Substitutions in an antibody Fv directed at a bacterial iron-only hydrogenase system regulator

Target, iron-only hydrogenase system regulator: MEQDEMDSRVAVASIIVEEPDSVAELNDILHEYRDHIIGRMGLPYRERDIFIISVAMDGPQSVISAMTGKIGQLAGVSAKTAYSNV

Starting Fv, with heavy (HC) and light (LC) chains each numbered sequentially: VH: QVQLVQSGAEVKKPGSSVKVSCKASGYTFTNYRMSWVRQAPGQGLEWIGGILVIYGIINYNAKFQGRVTITVDKSTTTAYMELSSLRSEDTAVYFCARRWYDKEERYKEVWGQGTTVTVSS VL: DIQMTQSPSSLSASVGDRVTITCKASQSIFAVLAWYQQKPGKAPKFLIYAARRLQSGVPDRFSGSGSGTDFTLTISSLQPEDFATYFCQQSYTSLRTFGQGTKLEIK

Backbone model:
């Protein structure tokens, strides 16, 4: 058995986009990891000119961390991940 | 000052391939998106595909996927777009564009001068 | 795919006029929209991103507005160098799409 397969997790990545033009780059990253994304929701908050994005994932923790790491390096984007216990 | 310089005009026969180059000058290699766009005579702009260079993430317009390959040579600061199985409707001016983030000036974007590709028998 | 539809396809105006060009998305793109200016035989020029943010060096007579599906480019006092074709582009999805263009001609 592969160690990564034994480490598979369910998680929610919470993403805040403060630079609207970074949304296109964010979507490109999410597209690359699409095989591990089970759902997503995006909400513009016009009063503060930000986007709020939640991404539900299922996959190896190394894959989830790689995606969120790339996202967090985008201009004006921050990400935090909550993992399930199962 | 940042400039993108593209390769020269090409005349091609149907069924052949073309590879257009786009060389950056006046700046060092940074995290950016390089895009390819074409414009048929008298027509609007059509997005072909793009690459987020630091991560190598490529997206193609599905109309072209299977016929288009986008690559970057970081050592020469040159991007390439290769279009295969050419048809007469591929006759267009092909542009490259570079978008990047400048902390002082936010997003910036520059375009190459265009490369005319003519496909005729 | 998100279709971008511009109105009008062309218009004639005089120097000093206020000009409005609209762009409509077939579904919400929030504010992830750019405007470009293109003169004959030239590459497009990046004017506005995120629906309303001017790129550095773009004159402040240009402005953008809108969100969701309906967007507007406004030129408050038309100058001779503003006669060109204008395109909107959405980049909310991986497939970027352009509007068909609006040709602005001297009256």
């Amino acid at each position: 058995m592969e160690q990564d397969e034994m480490d598979s997790r369910v998680a929610v990545a919470s993403i805040i986009v403060e630079e609207p033009d970074s949304v296109a780059e964010l979507n490109d990253i999410l597209h690359e990891y699409r095989d591990h994304i089970i759902g997503r929701m995006g909400l513009p908050y016009r009063e503060r000119d930000i986007f709020i994005i939640s991404v539900a994932m299922d996959g190896p923790q190394s894959v989830i961390s790689a995606m969120t790491g790339k996202i967090g390096q985008l201009a004006g984007v921050s990400a935090k991940t909550a993992y399930s216990n199962v | 000052q940042v400039q993108l310089v593209q390769s020269g005009a090409e005349v091609k026969k149907p069924g052949s391939s073309v590879k257009v180059s786009c060389k950056a000058s006046g700046y060092t290699f940074t995290n950016y998106r390089m895009s390819w766009v074409r414009q048929a005579p008298g027509q609007g702009l059509e997005w072909i595909g793009g690459i987020l260079v630091i991560y190598g993430i490529i997206n193609y317009n599905a109309k072209f996927q299977g016929r288009v390959t986008i690559t970057v040579d970081k050592s020469t600061t040159t991007a390439y777009m290769e279009l295969s199985s050419l048809r007469s409707e591929d006759t267009a001016v092909y542009f490259c564009a570079r978008r990047w983030y400048d902390k002082e000036e936010r997003y910036k974007e520059v375009w190459g001068q265009g490369t005319t590709v003519t496909v005729s028998s | 795919d998100i279709q971008m539809t511009q109105s009008p396809s062309s218009l004639s105006a005089s120097v000093g006029d206020r000009v409005t060009i609209t762009c409509k998305a077939s579904q919400s793109i929030f504010a992830v929209l750019a405007w470009y200016q293109q003169k004959p035989g030239k590459a497009p020029k990046f004017l506005i991103y995120a629906a309303r943010r001017l790129q550095s060096g773009v004159p402040d007579r240009f402005s953008g507005s809108g969100s969701g599906t309906d967007f507007t480019l406004t030129i408050s006092s038309l100058q001779p160098e503003d006669f060109a074709t204008y395109f909107c582009q959405q980049s909310y999805t991986s497939l970027r799409t352009f509007g068909q263009g609006t040709k602005l001609e001297i009256k």

All structures and binding effects were computed, not measured.

Round 1. LC R96H was classified as affinity-reducing in the prediction. In the starting design, LC Arg96 in CDR-L3 formed a salt bridge with target Asp28. The variant could not be placed reliably, but a shorter, mostly neutral histidine would be a poor partner for that carboxylate. The starting design remained the baseline.

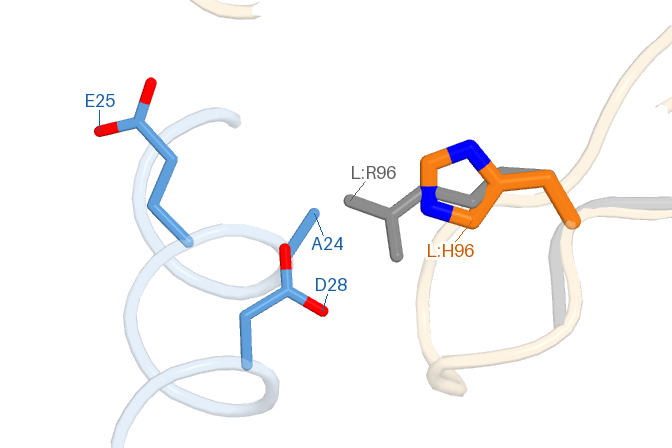
LC R96H overlaid on the earlier pose near target Ala24, Glu25 and Asp28, with the old side chain gray, the new one orange and target residues blue. The close-ups each come from a single predicted structure, whose polar contacts are dashed; the text follows the consensus of the predictions, so the two can differ.

Round 2. For HC Y55Q/Y107W, predicted binding went up. In CDR-H3, HC Tyr107 had lain against target Asp21 and hydrogen-bonded to Ser22; tryptophan kept the Asp21 contact, reached Ala75 and bonded to Glu19 instead. Target Glu19 also gained a hydrogen bond from HC Tyr101 but lost its salt bridge with LC Arg53. In CDR-H2, HC Gln55 still met target Lys70 but lacked tyrosine's bond to Gln73. The larger indole may have covered the surface better, although neither substitution was tested alone. Both were carried forward.

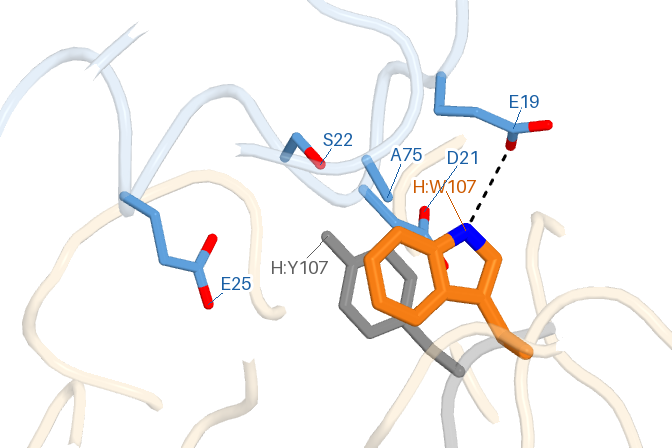
HC Y107W with target Glu19, Asp21, Ser22, Glu25 and Ala75.

Round 3. The variant combining HC R106K with LC V32Y/Y49R was expected to bind far less tightly than the baseline. HC Arg106 had paired with target Glu19, LC Val32 had rested on target Pro20 and Asp21, and framework LC Tyr49 had grazed that aspartate. No dependable pose emerged, so crowding by the new tyrosine was only one possible cause. The set was discarded.

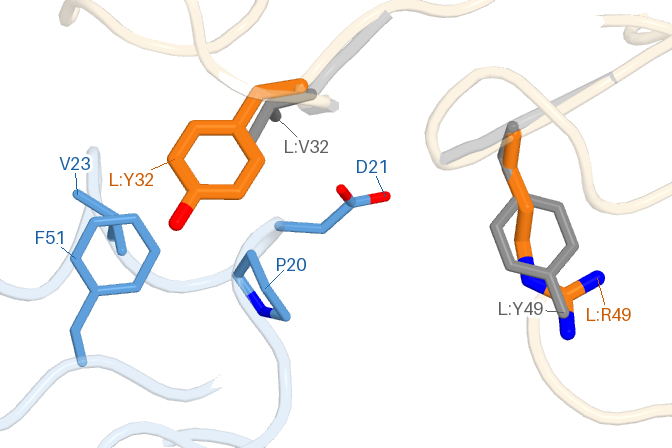
LC V32Y/Y49R overlaid on the earlier pose near target Pro20, Asp21, Val23 and Phe51.

Round 4. HC W107F with LC F30Y probably impaired binding, according to the model, and was not retained. HC Phe107 touched target Glu19 and Asp21 but lacked the indole's hydrogen bond and its reach to Ala75. HC Ile57 also lost contact with target Asp28. In CDR-L1, LC Tyr30 preserved the packing against target Pro44 and Phe51, so the visible losses lay in the heavy chain.

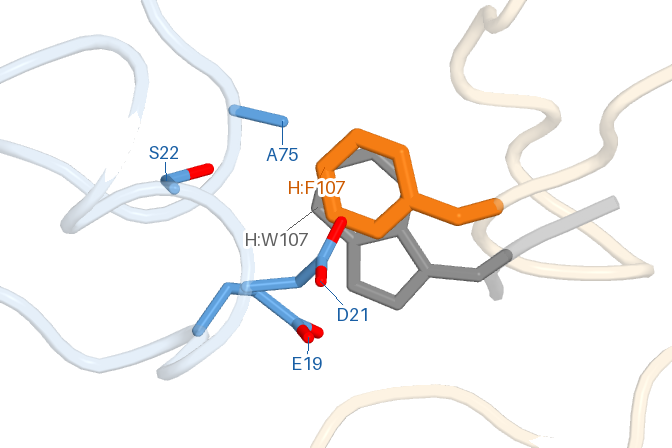
HC W107F with target Glu19, Asp21, Ser22 and Ala75.

Round 5. The computed binding outlook for HC Q55Y/W107F was strongly negative, and the baseline stood. HC Tyr55 met target Lys70 as glutamine had. HC Phe107 contacted target Asp21 and Ala75 but offered no hydrogen bond to Glu19, which paired again with LC Arg53. Together with round 4, this suggested a preference for tryptophan, though the contacts did not explain the steeper decline.

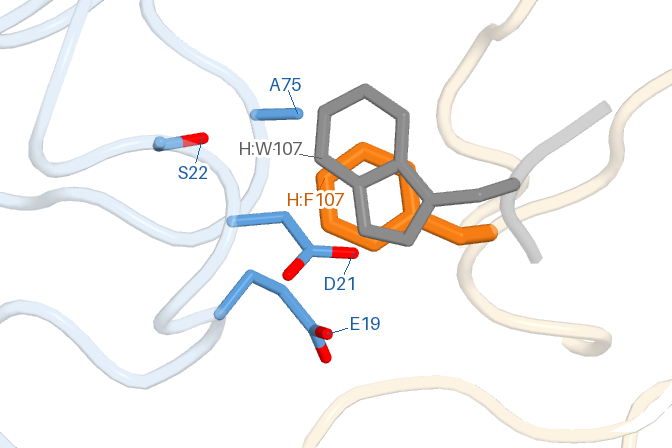
HC W107F beside target Glu19, Asp21, Ser22 and Ala75.

Round 6. HC Y101F with LC V32I was predicted to be affinity-neutral. HC Phe101 stayed against target Glu19 and Ala75 but, lacking a hydroxyl, lost the bond to Glu19. LC Ile32 kept target Pro20 and exchanged Asp21 for the nonpolar Val23 and Phe51. The effects may have been small or may have cancelled. Neither substitution was adopted.

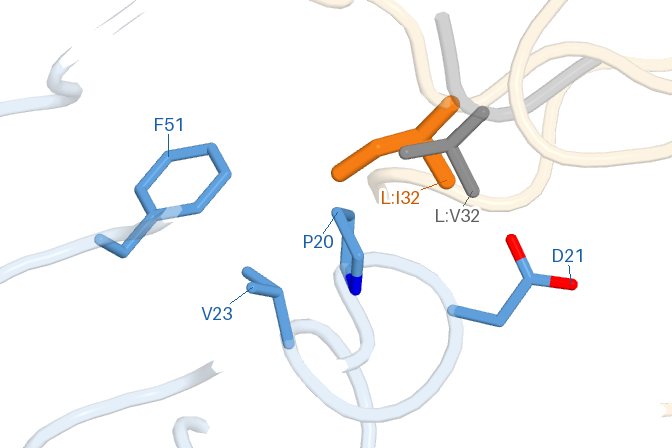
LC V32I with target Pro20, Asp21, Val23 and Phe51.

Round 7. With HC L52F, modelled binding rose. Leucine at this CDR-H2 position had contacted only target Glu25, whereas phenylalanine also reached Leu74, plausibly burying more hydrophobic surface. HC Arg33 gained a hydrogen bond to the backbone of target Asp21, while HC Ile57 lost contact with target Ile29. The variant became the baseline.

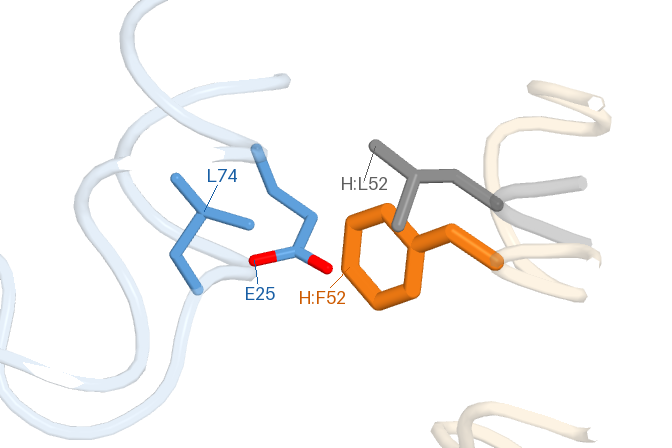
HC L52F with target Glu25 and Leu74.

Round 8. The HC R33F/F52H/I54V variant was expected to bind much more weakly than the baseline and was dropped. HC Arg33 in CDR-H1 and LC Arg96 had by now both paired with target Glu25. Both salt bridges disappeared, as did the bond to the target Asp21 backbone. HC His52 bonded to target Asp28 but gave up Leu74, and HC Val54 remained peripheral. Lost charge pairing seemed the likeliest contributor.

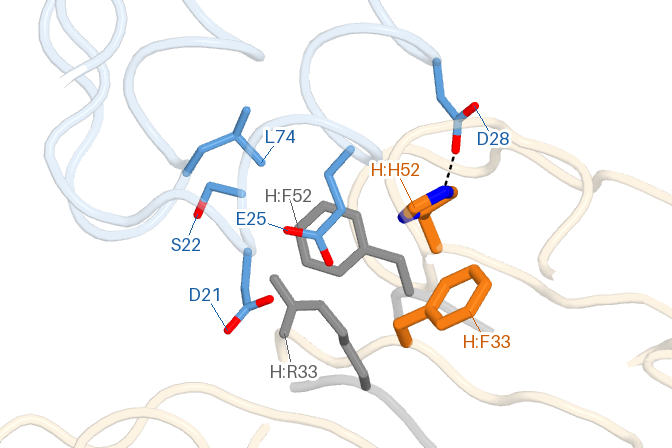
HC R33F/F52H with target Asp21, Ser22, Glu25, Asp28 and Leu74.

Round 9. HC R99I/W107P was predicted to impair binding severely and was rejected. It removed the CDR-H3 arginine that paired with target Asp21 and the indole that covered target Glu19, Asp21 and Ala75. Proline may also have distorted the loop, but the variant's placement was too uncertain to tell.

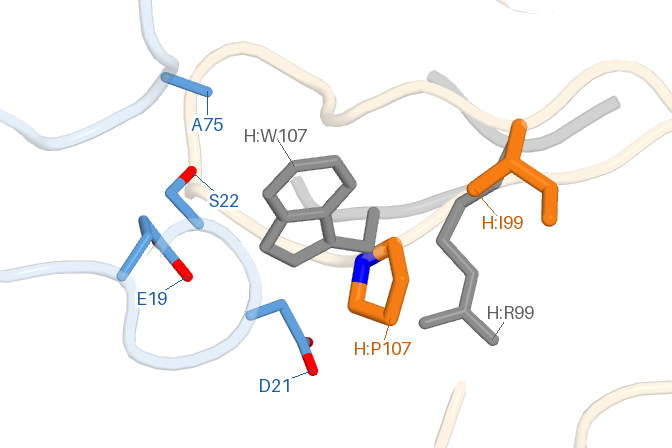
HC R99I/W107P overlaid on the earlier pose near target Glu19, Asp21, Ser22 and Ala75.

Round 10. For HC T30N/Q55H with LC T93S, the computed outlook was positive. HC His55 contacted target Lys70 and hydrogen-bonded to Gln73, as glutamine did in the current baseline. HC position 30 made no consistent contact before or after, and LC position 93 still only brushed target Ala24. Neighboring LC Ser94 gained a hydrogen bond to that alanine's backbone, perhaps through a small CDR-L3 adjustment. No single substitution could be credited, and all three were kept.

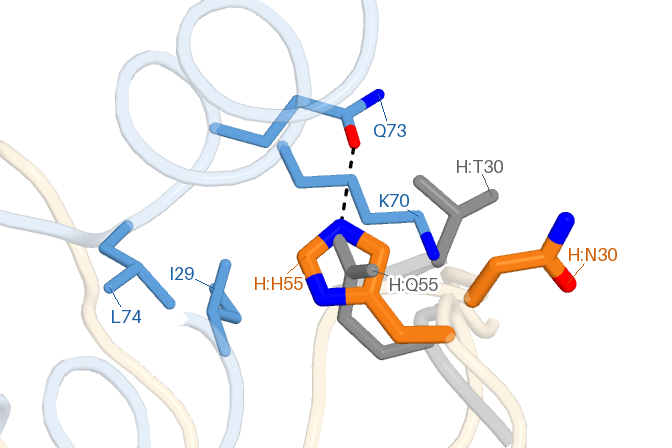
HC T30N/Q55H with target Ile29, Lys70, Gln73 and Leu74.

Round 11. HC Y101N with LC F30L/R96S was classified as strongly affinity-reducing in the prediction and was set aside. HC Asn101 no longer reached target Glu19, LC Leu30 kept target Phe51 but not Pro44, and LC Ser96 lost the salt bridge to target Glu25. The salt bridges of HC Arg33 and Arg106 also vanished, suggesting that the smaller side chains had loosened the wider interface.

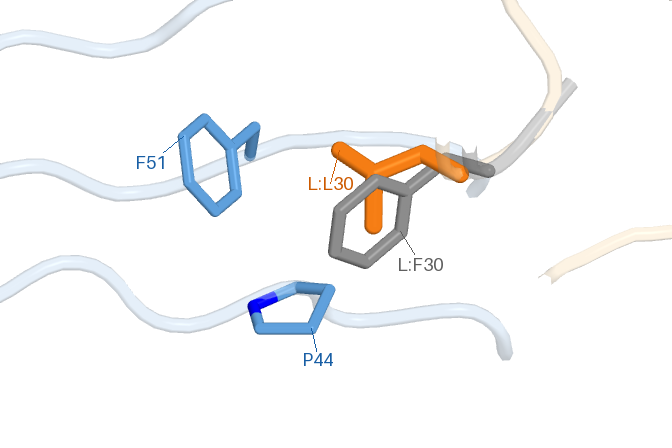
LC F30L with target Pro44 and Phe51.

Round 12. For HC R33K, predicted binding was essentially flat. Lysine reproduced the salt bridge to target Glu25 and the bond to the Asp21 backbone, although LC Arg96 lost its own pairing with that glutamate. Either cation apparently sufficed here, and the baseline kept arginine.

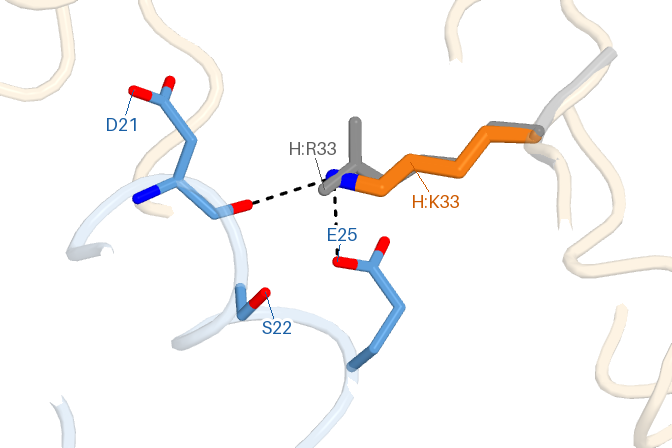
HC R33K with target Asp21, Ser22 and Glu25.

Round 13. The HC R99G variant was expected to bind far less tightly than the baseline. Glycine abolished the salt bridge to target Asp21, and HC Trp107 lost its hold on target Glu19 and Ala75. New contacts from LC Ala50 and Arg53 did not compensate. The arginine, which was retained, appeared both to supply charge and to help organize CDR-H3.

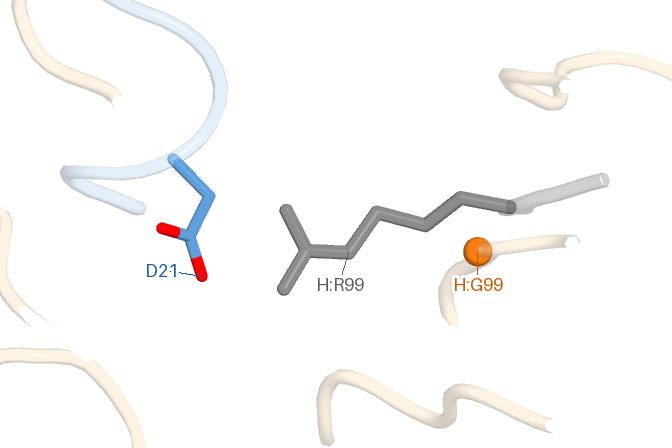
HC R99G with target Asp21.

Round 14. HC I57L/Y101N greatly impaired modelled binding and was not kept. HC Leu57 extended its packing from target Asp28 to Ile29 and Glu32. However, as in round 11, HC Asn101 and Arg106 both failed to engage target Glu19, and hydrogen bonds from HC His55 and LC Ser94 were also lost. Given the tolerance of phenylalanine in round 6, the ring at HC position 101 may have mattered more than its hydroxyl.

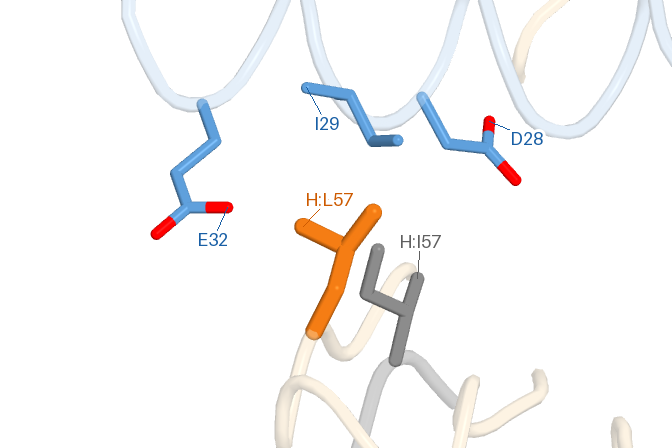
HC I57L with target Asp28, Ile29 and Glu32.

Round 15. The predicted outlook for LC Y49M/R52E was negative, leaving the baseline unchanged. LC Met49 packed more closely against target Asp21, and LC Arg53 regained target Glu19. In CDR-L2, however, LC Glu52 lost the arginine's salt bridge to target Asp49. Reversing the charge near a carboxylate probably outweighed those gains.

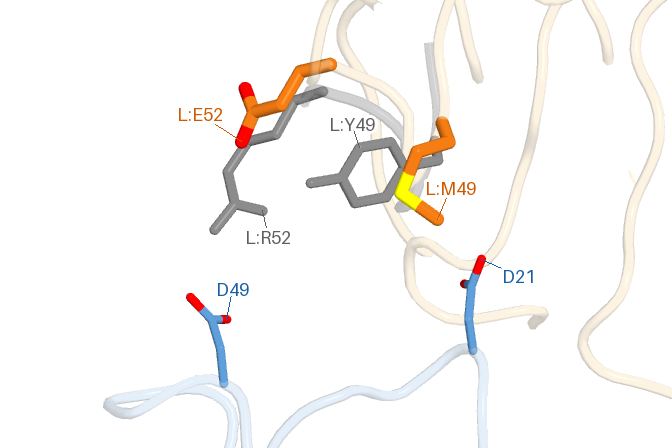
LC Y49M/R52E with target Asp21 and Asp49.

The best design, from round 10, carried HC T30N/L52F/Y55H/Y107W and LC T93S and was predicted to bind far better than the starting Fv.

Final sequence: VH: QVQLVQSGAEVKKPGSSVKVSCKASGYTFNNYRMSWVRQAPGQGLEWIGGIFVIHGIINYNAKFQGRVTITVDKSTTTAYMELSSLRSEDTAVYFCARRWYDKEERWKEVWGQGTTVTVSS VL: DIQMTQSPSSLSASVGDRVTITCKASQSIFAVLAWYQQKPGKAPKFLIYAARRLQSGVPDRFSGSGSGTDFTLTISSLQPEDFATYFCQQSYSSLRTFGQGTKLEIK

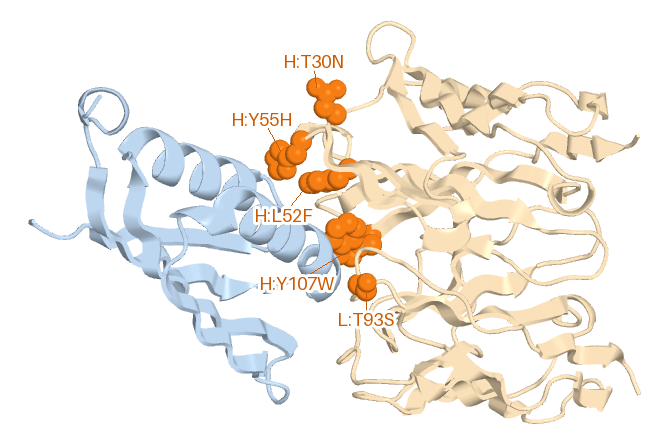
The final complex, with the target pale blue, the Fv pale orange and the side chains that differ from the start as orange spheres.

Overall, the predictions favored cations facing the target's carboxylates: HC Arg99 at Asp21, HC Arg106 at Glu19, LC Arg52 at Asp49, and LC Arg96 with HC Arg33 or Lys33 at Glu25. Single substitutions supported HC Arg99 and LC Arg96 most directly. Aromatic rings were favored alongside these charges, most clearly HC Phe52 at target Leu74 and, in combined substitutions, HC Trp107 and Tyr101 or Phe101 at target Glu19 and Ala75. Polar HC His55 and LC Ser94 supplied further hydrogen bonds. The predictions disfavored variants that neutralized or reversed the cations or shrank those rings, even when new contacts formed elsewhere.